Substitutions in a minibinder against a Loktanella exonuclease domain-containing protein

The target is an exonuclease domain-containing protein from Loktanella.

Target sequence: MTIPTNRLIFIDFEACSLSEGSWPIEVGLAWIEDGTVQSWSSLIRPDLGWDPDAWSDDSAHIHGISRSMLNKAPLASDVALQVMDQLHGKLAVSDAPAFDHAWATRLTETVGIVPTTFVDFDSVLGALCQGDMARLNDVFAHLETIHTPHRAGPDAARLARAVLHGTTAGRTAP

Starting binder sequence: MRPPRRFYGRDADGRPILVKVYEVDADTVELATSRGDLTWVRKEDGRRILADFTELTPAQAAVAAAAL

Predicted complex (target, then binder):
């Protein structure tokens, strides 16, 4: 019944926009190891095949990542290989799985790979809390206390911390 | 990315479906379904598509998502 939390990896992206043609600019991964949240992240140098017109200045004001930062970032293909290696053998979880999977696919297509689909964070929390509304409300309230700097690493880590809270402190079976 | 609004309803076959709505820009939203479909539509069309759906809190949506 319970989800094996050591098999979960949380993934988040920042993207150049939310448009249909958008591409990823930062990826973040987080996982729970020995009761603590671990994380890894990388900026992504835009691939030459990605549409520069998809860039949105409005999105840039949110994430704070500039074109000049991206020009110094690791190659998209190198980041893609690192991400696929870290996802191997794990259940990838996202709070926006349709968006994040599309961005992950754009990234990994640079090396000819399509990742498996991502599991919705809502579904993971629902299963973790066994449908207990009080537990779920507590976990979501806890999630809202965690700062969201709109950067992929910390945003992925926030999801992992919510799950950890639900397994260690959030049990509410009266 | 801003938190989505979460809606619960039935698809054309009468099967339960969750839809997350993300604001893309002033006129456009993305509908992301629990079956993995992504659709970019005008906000007006999004409201029409979801007119018979029920908006859920995050906790309610988590319960529904786990049951699907």
């Amino acid at each position: 019944m319970t989800i094996p939390t050591n098999r979960l990896i949380f993934i988040d992206f920042e993207a150049c926009s939310l448009s249909e043609g958008s591409w990823p600019i930062e990826v973040g991964l987080a996982w729970i190891e020995d009761g603590t949240v671990q994380s890894w992240s990388s900026l992504i140098r835009p691939d030459l095949g990605w549409d520069p017109d998809a860039w949105s200045d409005d999105s840039a004001h949110i994430h704070g990542i500039s074109r000049s930062m991206l020009n110094k970032a690791p190659l998209a293909s190198d980041v893609a290989l690192q991400v696929m290696d870290q996802l191997h053998g794990k259940l990838a979880v996202s709070d926006a799985p349709a968006f994040d999977h599309a961005w992950a696919t754009r990234l990994t297509e640079t090396v000819g790979i399509v990742p498996t689909t991502f599991v919705d964070f809502d579904s993971v929390l629902g299963a973790l809390c066994q449908g207990d509304m009080a537990r779920l409300n507590d976990v979501f309230a806890h999630l809202e206390t965690i700062h969201t700097p709109h950067r992929a690493g910390p945003d992925a880590a926030r999801l992992a911390r919510a799950v950890l809270h639900g397994t260690t402190a959030g049990r509410t079976a009266p | 990315m801003r938190p989505p609004r979460r809606f619960y309803g039935r698809d054309a076959d009468g099967r339960p479906i969750l839809v997350k709505v993300y604001e893309v820009d002033a006129d456009t939203v993305e509908l992301a379904t629990s079956r993995g479909d992504l659709t970019w539509v005008r906000k007006e069309d999004g409201r029409r598509i979801l007119a018979d759906f029920t908006e859920l809190t995050p906790a309610q949506a988590a319960v529904a998502a786990a049951a699907l």

All structures and binding effects described here are computed predictions, and none has been measured.

The first design combines W40Y, A62G and A65S, and is predicted to bind more weakly than the starting sequence, which remains the parent sequence. Like tryptophan, the binder's Tyr40 hydrogen-bonds to the target's Leu18 backbone, and Ser65 keeps alanine's contacts. In the binder's second helix, Ala62 rests against the target's Asp122, Leu136 and Phe140, whereas glycine only grazes that surface. Lost packing and a more flexible helix are plausible costs.

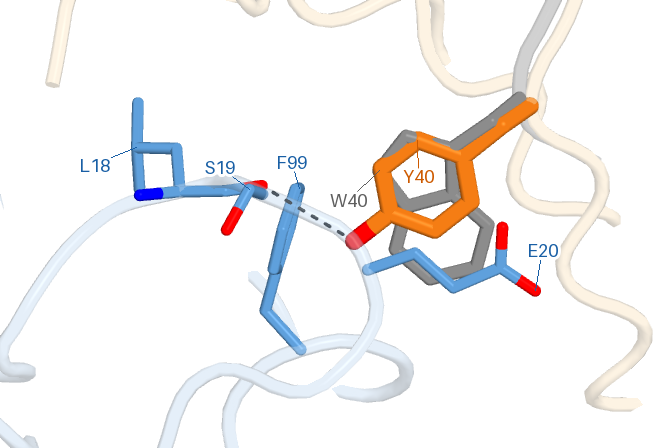
W40Y is shown near the target's Leu18, Ser19, Glu20 and Phe99, with the old side chain gray, the new one orange and target residues blue. Throughout, dashed lines are the polar contacts of just the one model drawn; the text follows the consensus of the predictions, so the two can differ.

Y22F with A26P is predicted to leave binding about the same, so neither is kept. Either ring at position 22, on the binder's second strand, lies against the target's Ala96 and Phe99, suggesting that the hydroxyl is dispensable. Binder loop position 26 has no lasting target contact before or after.

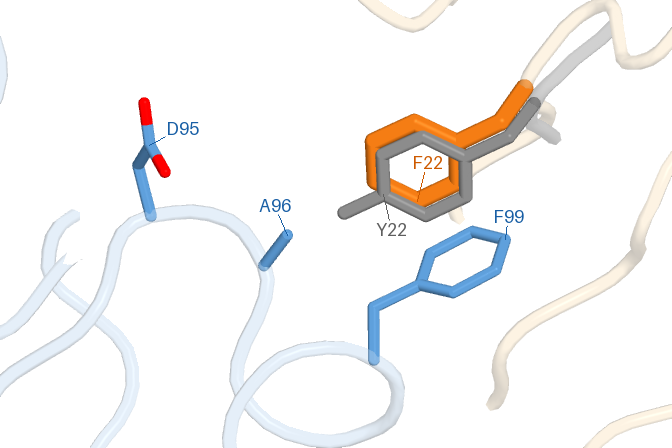
Y22F is shown with the target's Asp95, Ala96 and Phe99.

Combining Y22F, A65V and A66E is predicted to weaken binding greatly. The binder's Phe22 keeps tyrosine's contacts, but the second helix sits differently. Val65 exchanges the target's Ser123 for Phe140, Glu66 leaves the target's Gly126 for Gly131 and Met133, and the binder's Ala62 loses its contact with Asp122. A disturbed helix fit may outweigh Glu66's new hydrogen bond to the Gly131 backbone.

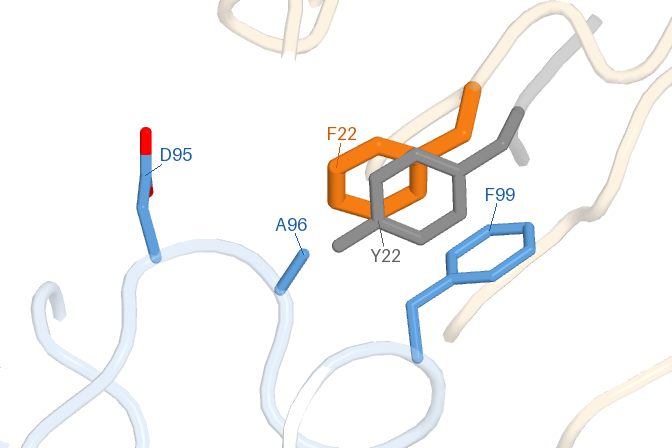
The target's Asp95, Ala96 and Phe99 are drawn around Y22F.

The design carrying Y8L and Y22F is predicted to bind more tightly and becomes the parent sequence. Position 8, on the binder's first strand, makes no steady target contact with either side chain. Phe22 retains the existing contacts, while the binder's Trp40 gains one with the target's Phe99. Since Y22F brings no gain alongside A26P, an indirect effect of Leu8 is plausible, although neither substitution is tested alone.

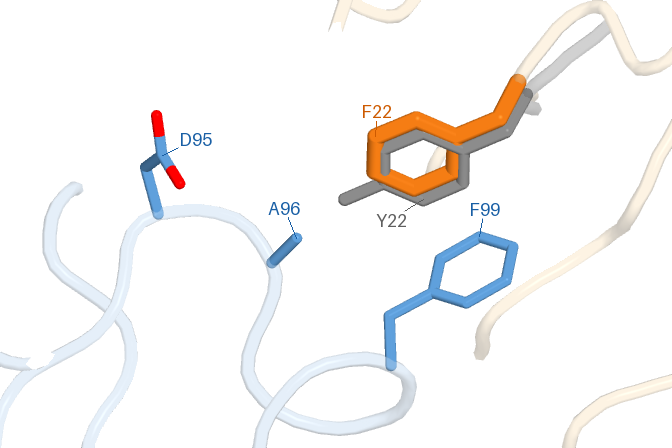
Y22F appears beside target residues Asp95, Ala96 and Phe99.

F22L, A65N and A66M together are predicted to destabilize the complex severely. The binder's Leu22 still reaches the target's Phe99 but loses Ala96, and Asn65 keeps the target's Ser123 but loses Asp122. Met66 extends beyond the target's Gly126 to Gln130 and Gly131, apparently without making up for the packing lost elsewhere.

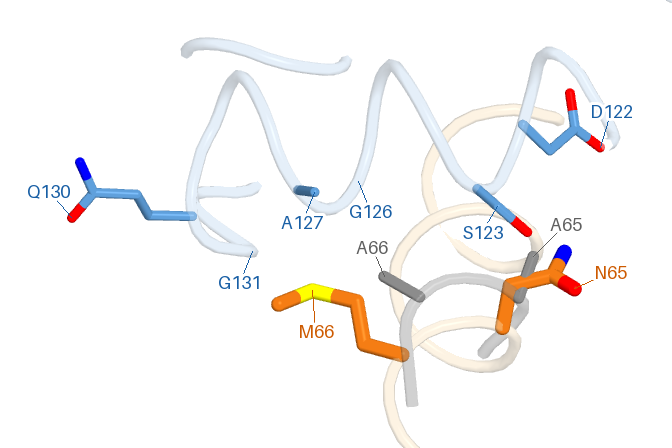
A66M and A65N are shown with the target's Asp122, Ser123, Gly126, Gln130 and Gly131.

With P58A and A59F, the design is predicted to bind far more weakly. Both positions lie in the binder's second helix. Ala58 still meets the target's Phe140, and Phe59 adds the target's Asn137 and Phe140 to alanine's contacts with Met133 and Leu136. The binder's Val63 moves from the target's Gly131 to Met133. The ring may fit poorly, or proline may help shape the helix, but the contacts do not settle the cause.

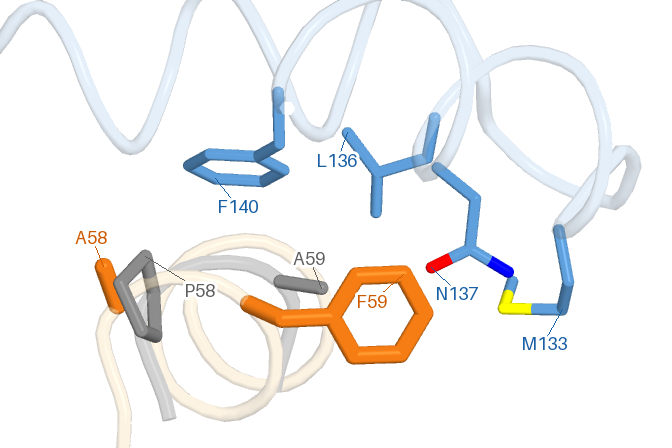
A59F and P58A are shown against the target's Met133, Leu136, Asn137 and Phe140.

The pair L38M and A62L is predicted to weaken binding sharply. In the parent sequence, Leu38 on the fourth strand touches the target's Ala98, and Ala62 sits against the target's Asp122, Leu136 and Phe140. The variant cannot be placed reliably on the target, so crowding at position 62 is only a conjecture.

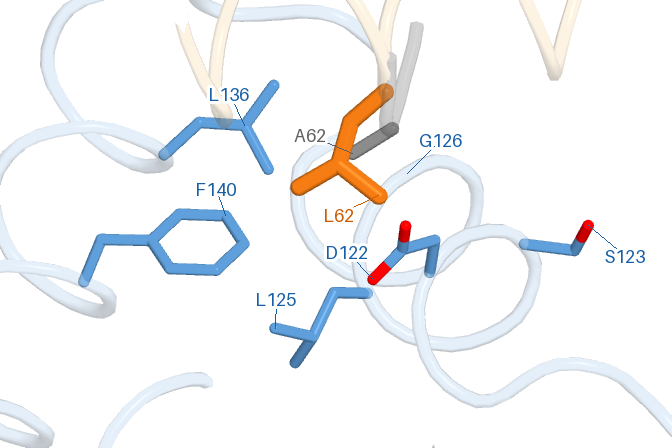
A62L is drawn among target residues including Asp122, Leu136 and Phe140.

R6K with A59L is predicted to destabilize the complex. Lysine preserves the salt bridge from the binder's first strand to the target's Asp122, and Leu59 adds contact with the target's Asn137. However, the binder's Trp40 loses the target's Phe99, and Val63 again trades Gly131 for Met133. The binder may settle less favorably, despite a new hydrogen bond from its Ala65 backbone to the target's Ser123.

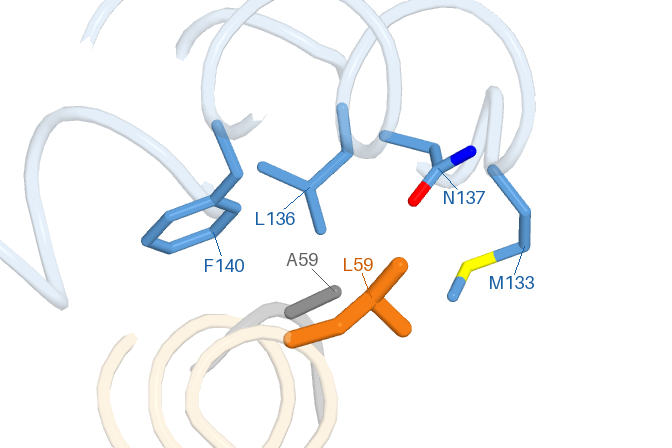
A59L is shown beside the target's Met133, Leu136, Asn137 and Phe140.

Together, E23P, A26P and E30A are predicted to strengthen binding greatly, and all three enter the parent sequence. On the binder's third strand, Ala30 touches the target's Phe99 as glutamate does, and the binder's Leu38 now reaches that ring too. Removing a charge beside an aromatic surface may allow better nonpolar packing. Position 23 still only brushes the target's Leu18 and position 26 has no steady contact, so the prolines might help by stiffening the binder. The individual contributions are not separated.

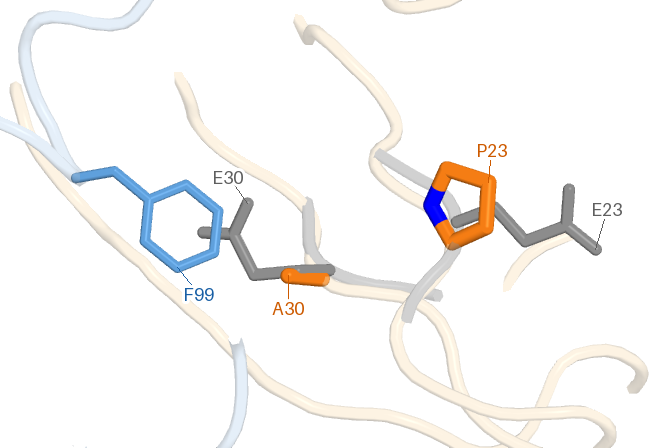
E30A and E23P are shown with the target's Phe99.

R6N and P58L produce little change in predicted binding and are not carried forward. The binder's Leu58 contacts the target's Phe140 as proline does. Asn6 gives up the salt bridge to the target's Asp122, and the binder's Lys20 loses its hydrogen bond to the target's Asp95 backbone. These polar contacts may be dispensable, or leucine may offset their loss.

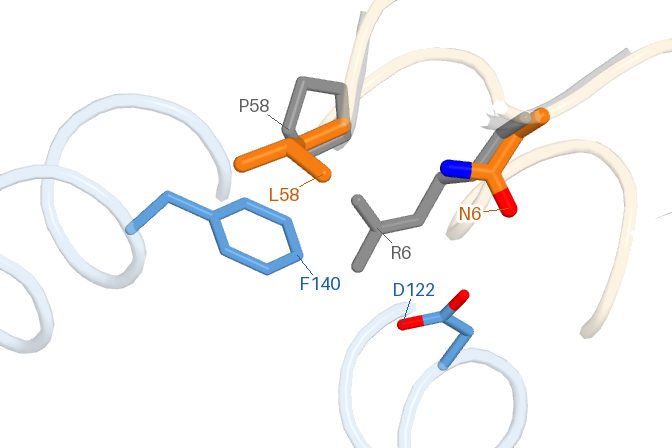
R6N and P58L appear with the target's Asp122 and Phe140.

The design with K20M and A30M is predicted to bind much more weakly. In the parent sequence, Lys20 on the second strand forms salt bridges with the target's Asp120 and Asp122, which uncharged methionine cannot do. Met30 also puts bulk back where alanine meets the target's Phe99. Either could matter, but no dependable bound arrangement emerges to show how.

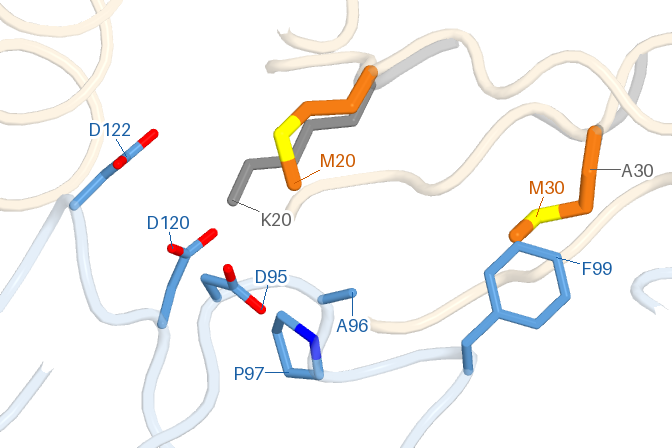
K20M and A30M are laid onto the earlier design's pose, near the target's Asp95, Phe99, Asp120 and Asp122.

K20T, V24M and L38E are predicted to destabilize the complex greatly. The binder's Thr20 loses all of lysine's steady contacts, and Glu38 only skims the target's Ala98 and Phe99, a nonpolar patch likely to suit leucine better. The binder's Trp40 also loses its hydrogen bond to the target's Leu18. New contacts, including second-strand Met24 with the target's Phe99 and Arg6 with the target's Asp120, do not appear to compensate.

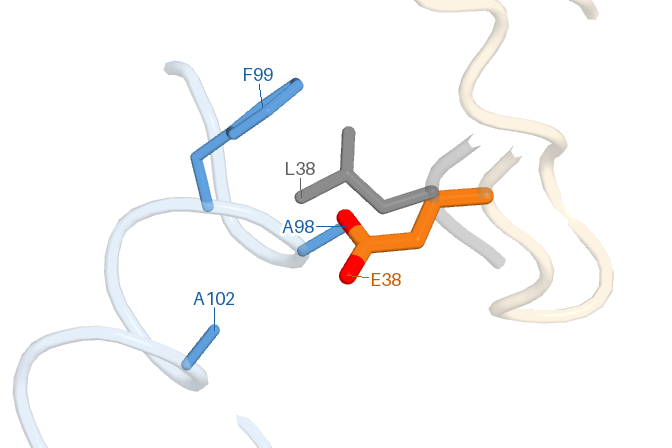
L38E is shown with the target's Ala98, Phe99 and Ala102.

With T33D and A66L, predicted binding is essentially unchanged, and the parent sequence stays. Position 33 on the binder's third strand makes no persistent target contact either way. Leu66 keeps the target's Gly126 and adds Ala127, while the binder's Ala65 loses its contact with Asp122. Position 66 can evidently accept a larger side chain, so its size alone is unlikely to explain the Glu66 and Met66 designs.

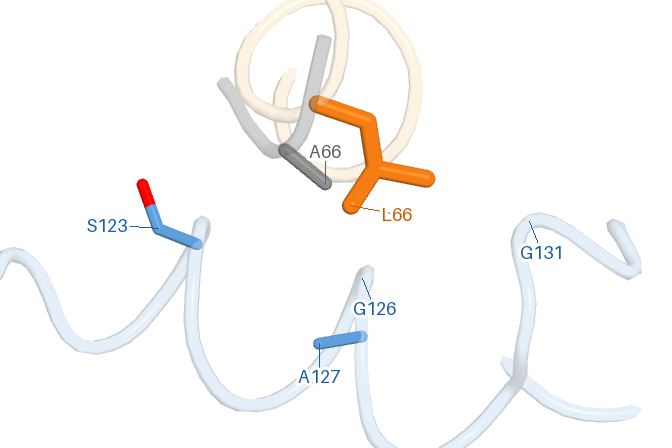
A66L is drawn beside the target's Ser123, Gly126, Ala127 and Gly131.

A design combining F22W, A32Q and A59R is predicted to bind about as tightly as the parent sequence and is not kept. The binder's Trp22 preserves phenylalanine's contacts. On the third strand, where alanine scarcely reaches the target's Ala98, Gln32 lies against Ala96, Pro97 and Ala98 and hydrogen-bonds to the Ala98 backbone. Arg59 leaves the target's Met133 and Leu136 for packing with Phe140, a hydrogen bond to Asn137 and a salt bridge with Glu144. Lost packing and the cost of removing water from polar groups may cancel these gains.

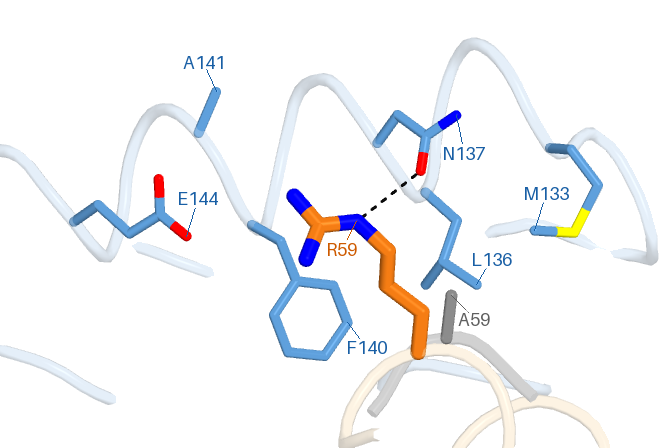
A59R is shown with target residues including Asn137, Phe140 and Glu144.

K20V, L38V and A59H are predicted to weaken binding. The binder's Val38 keeps leucine's contacts, and His59 adds the target's Phe140 and a hydrogen bond to Asn137. Val20, however, loses lysine's salt bridges and hydrogen bond, a likely cost. The binder's Ala62 and Val63 also lose the target's Asp122 and Gly131, respectively, though the preceding design tolerates those same losses.

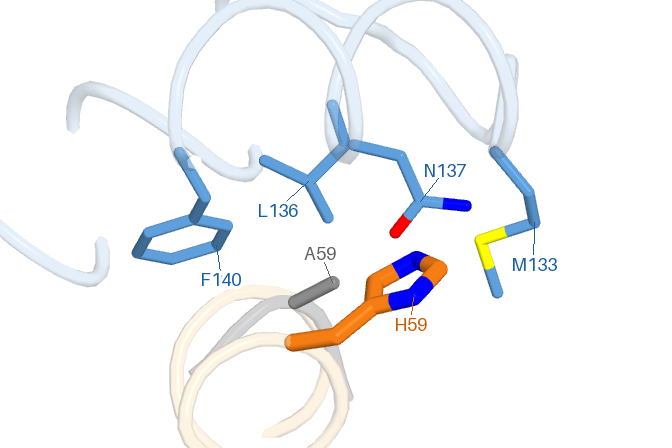
A59H appears beside the target's Met133, Leu136, Asn137 and Phe140.

Pairing W40P with A62F is predicted to destabilize the complex. On the binder's fourth strand, Pro40 loses tryptophan's hydrogen bond to the target's Leu18 and its packing against Ser19, Glu20 and Phe99, and may distort the strand. Phe62 keeps alanine's contacts and adds the target's Leu125. A large residue can therefore be modelled at position 62, although its effect cannot be separated from the loss of Trp40.

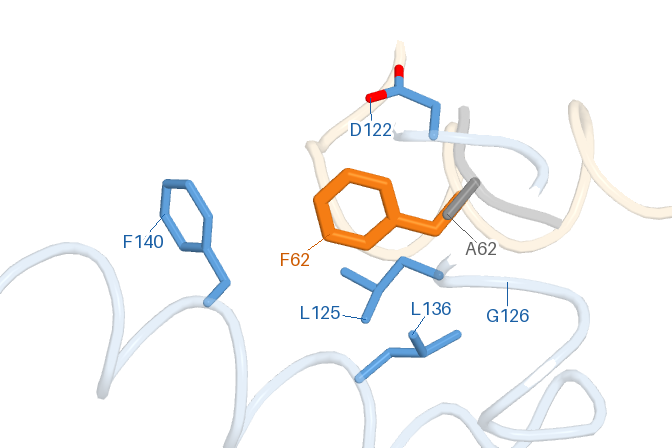
A62F is shown among the target's Asp122, Leu125, Gly126, Leu136 and Phe140.

The best design overall carries Y8L, Y22F, E23P, A26P and E30A, and is predicted to bind far more tightly than the starting binder.

Final binder sequence: MRPPRRFLGRDADGRPILVKVFPVDPDTVALATSRGDLTWVRKEDGRRILADFTELTPAQAAVAAAAL

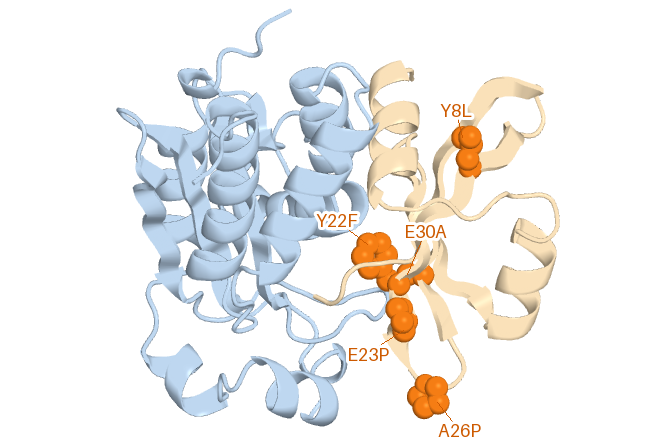
The final complex is shown with the target pale blue, the binder pale orange and side chains that differ from the start as orange spheres.

The predictions favor a nonpolar binder surface over the target's Ala96, Ala98 and Phe99: an aromatic residue at position 22, a small one such as alanine at 30, and a hydrophobic one at 38. They also favor keeping the binder's Trp40 against the target's Leu18 loop and its Lys20 paired with the target's Asp120 and Asp122, while Arg6 seems more replaceable. Leu8, Pro23 and Pro26 accompany the gains with little or no target contact.

Along the binder's second helix, the predictions favor alanine at 62 and 65, since every design replacing either is predicted to bind more weakly. Alanine also serves at 59 and 66, where arginine and leucine, respectively, are tolerated without gain. The changes to avoid appear to be removing Lys20 or Trp40, placing an acidic side chain against the target's Phe99, and enlarging helix residues simply to add contacts. Because every design changes several residues at once, these preferences for single positions remain inferences.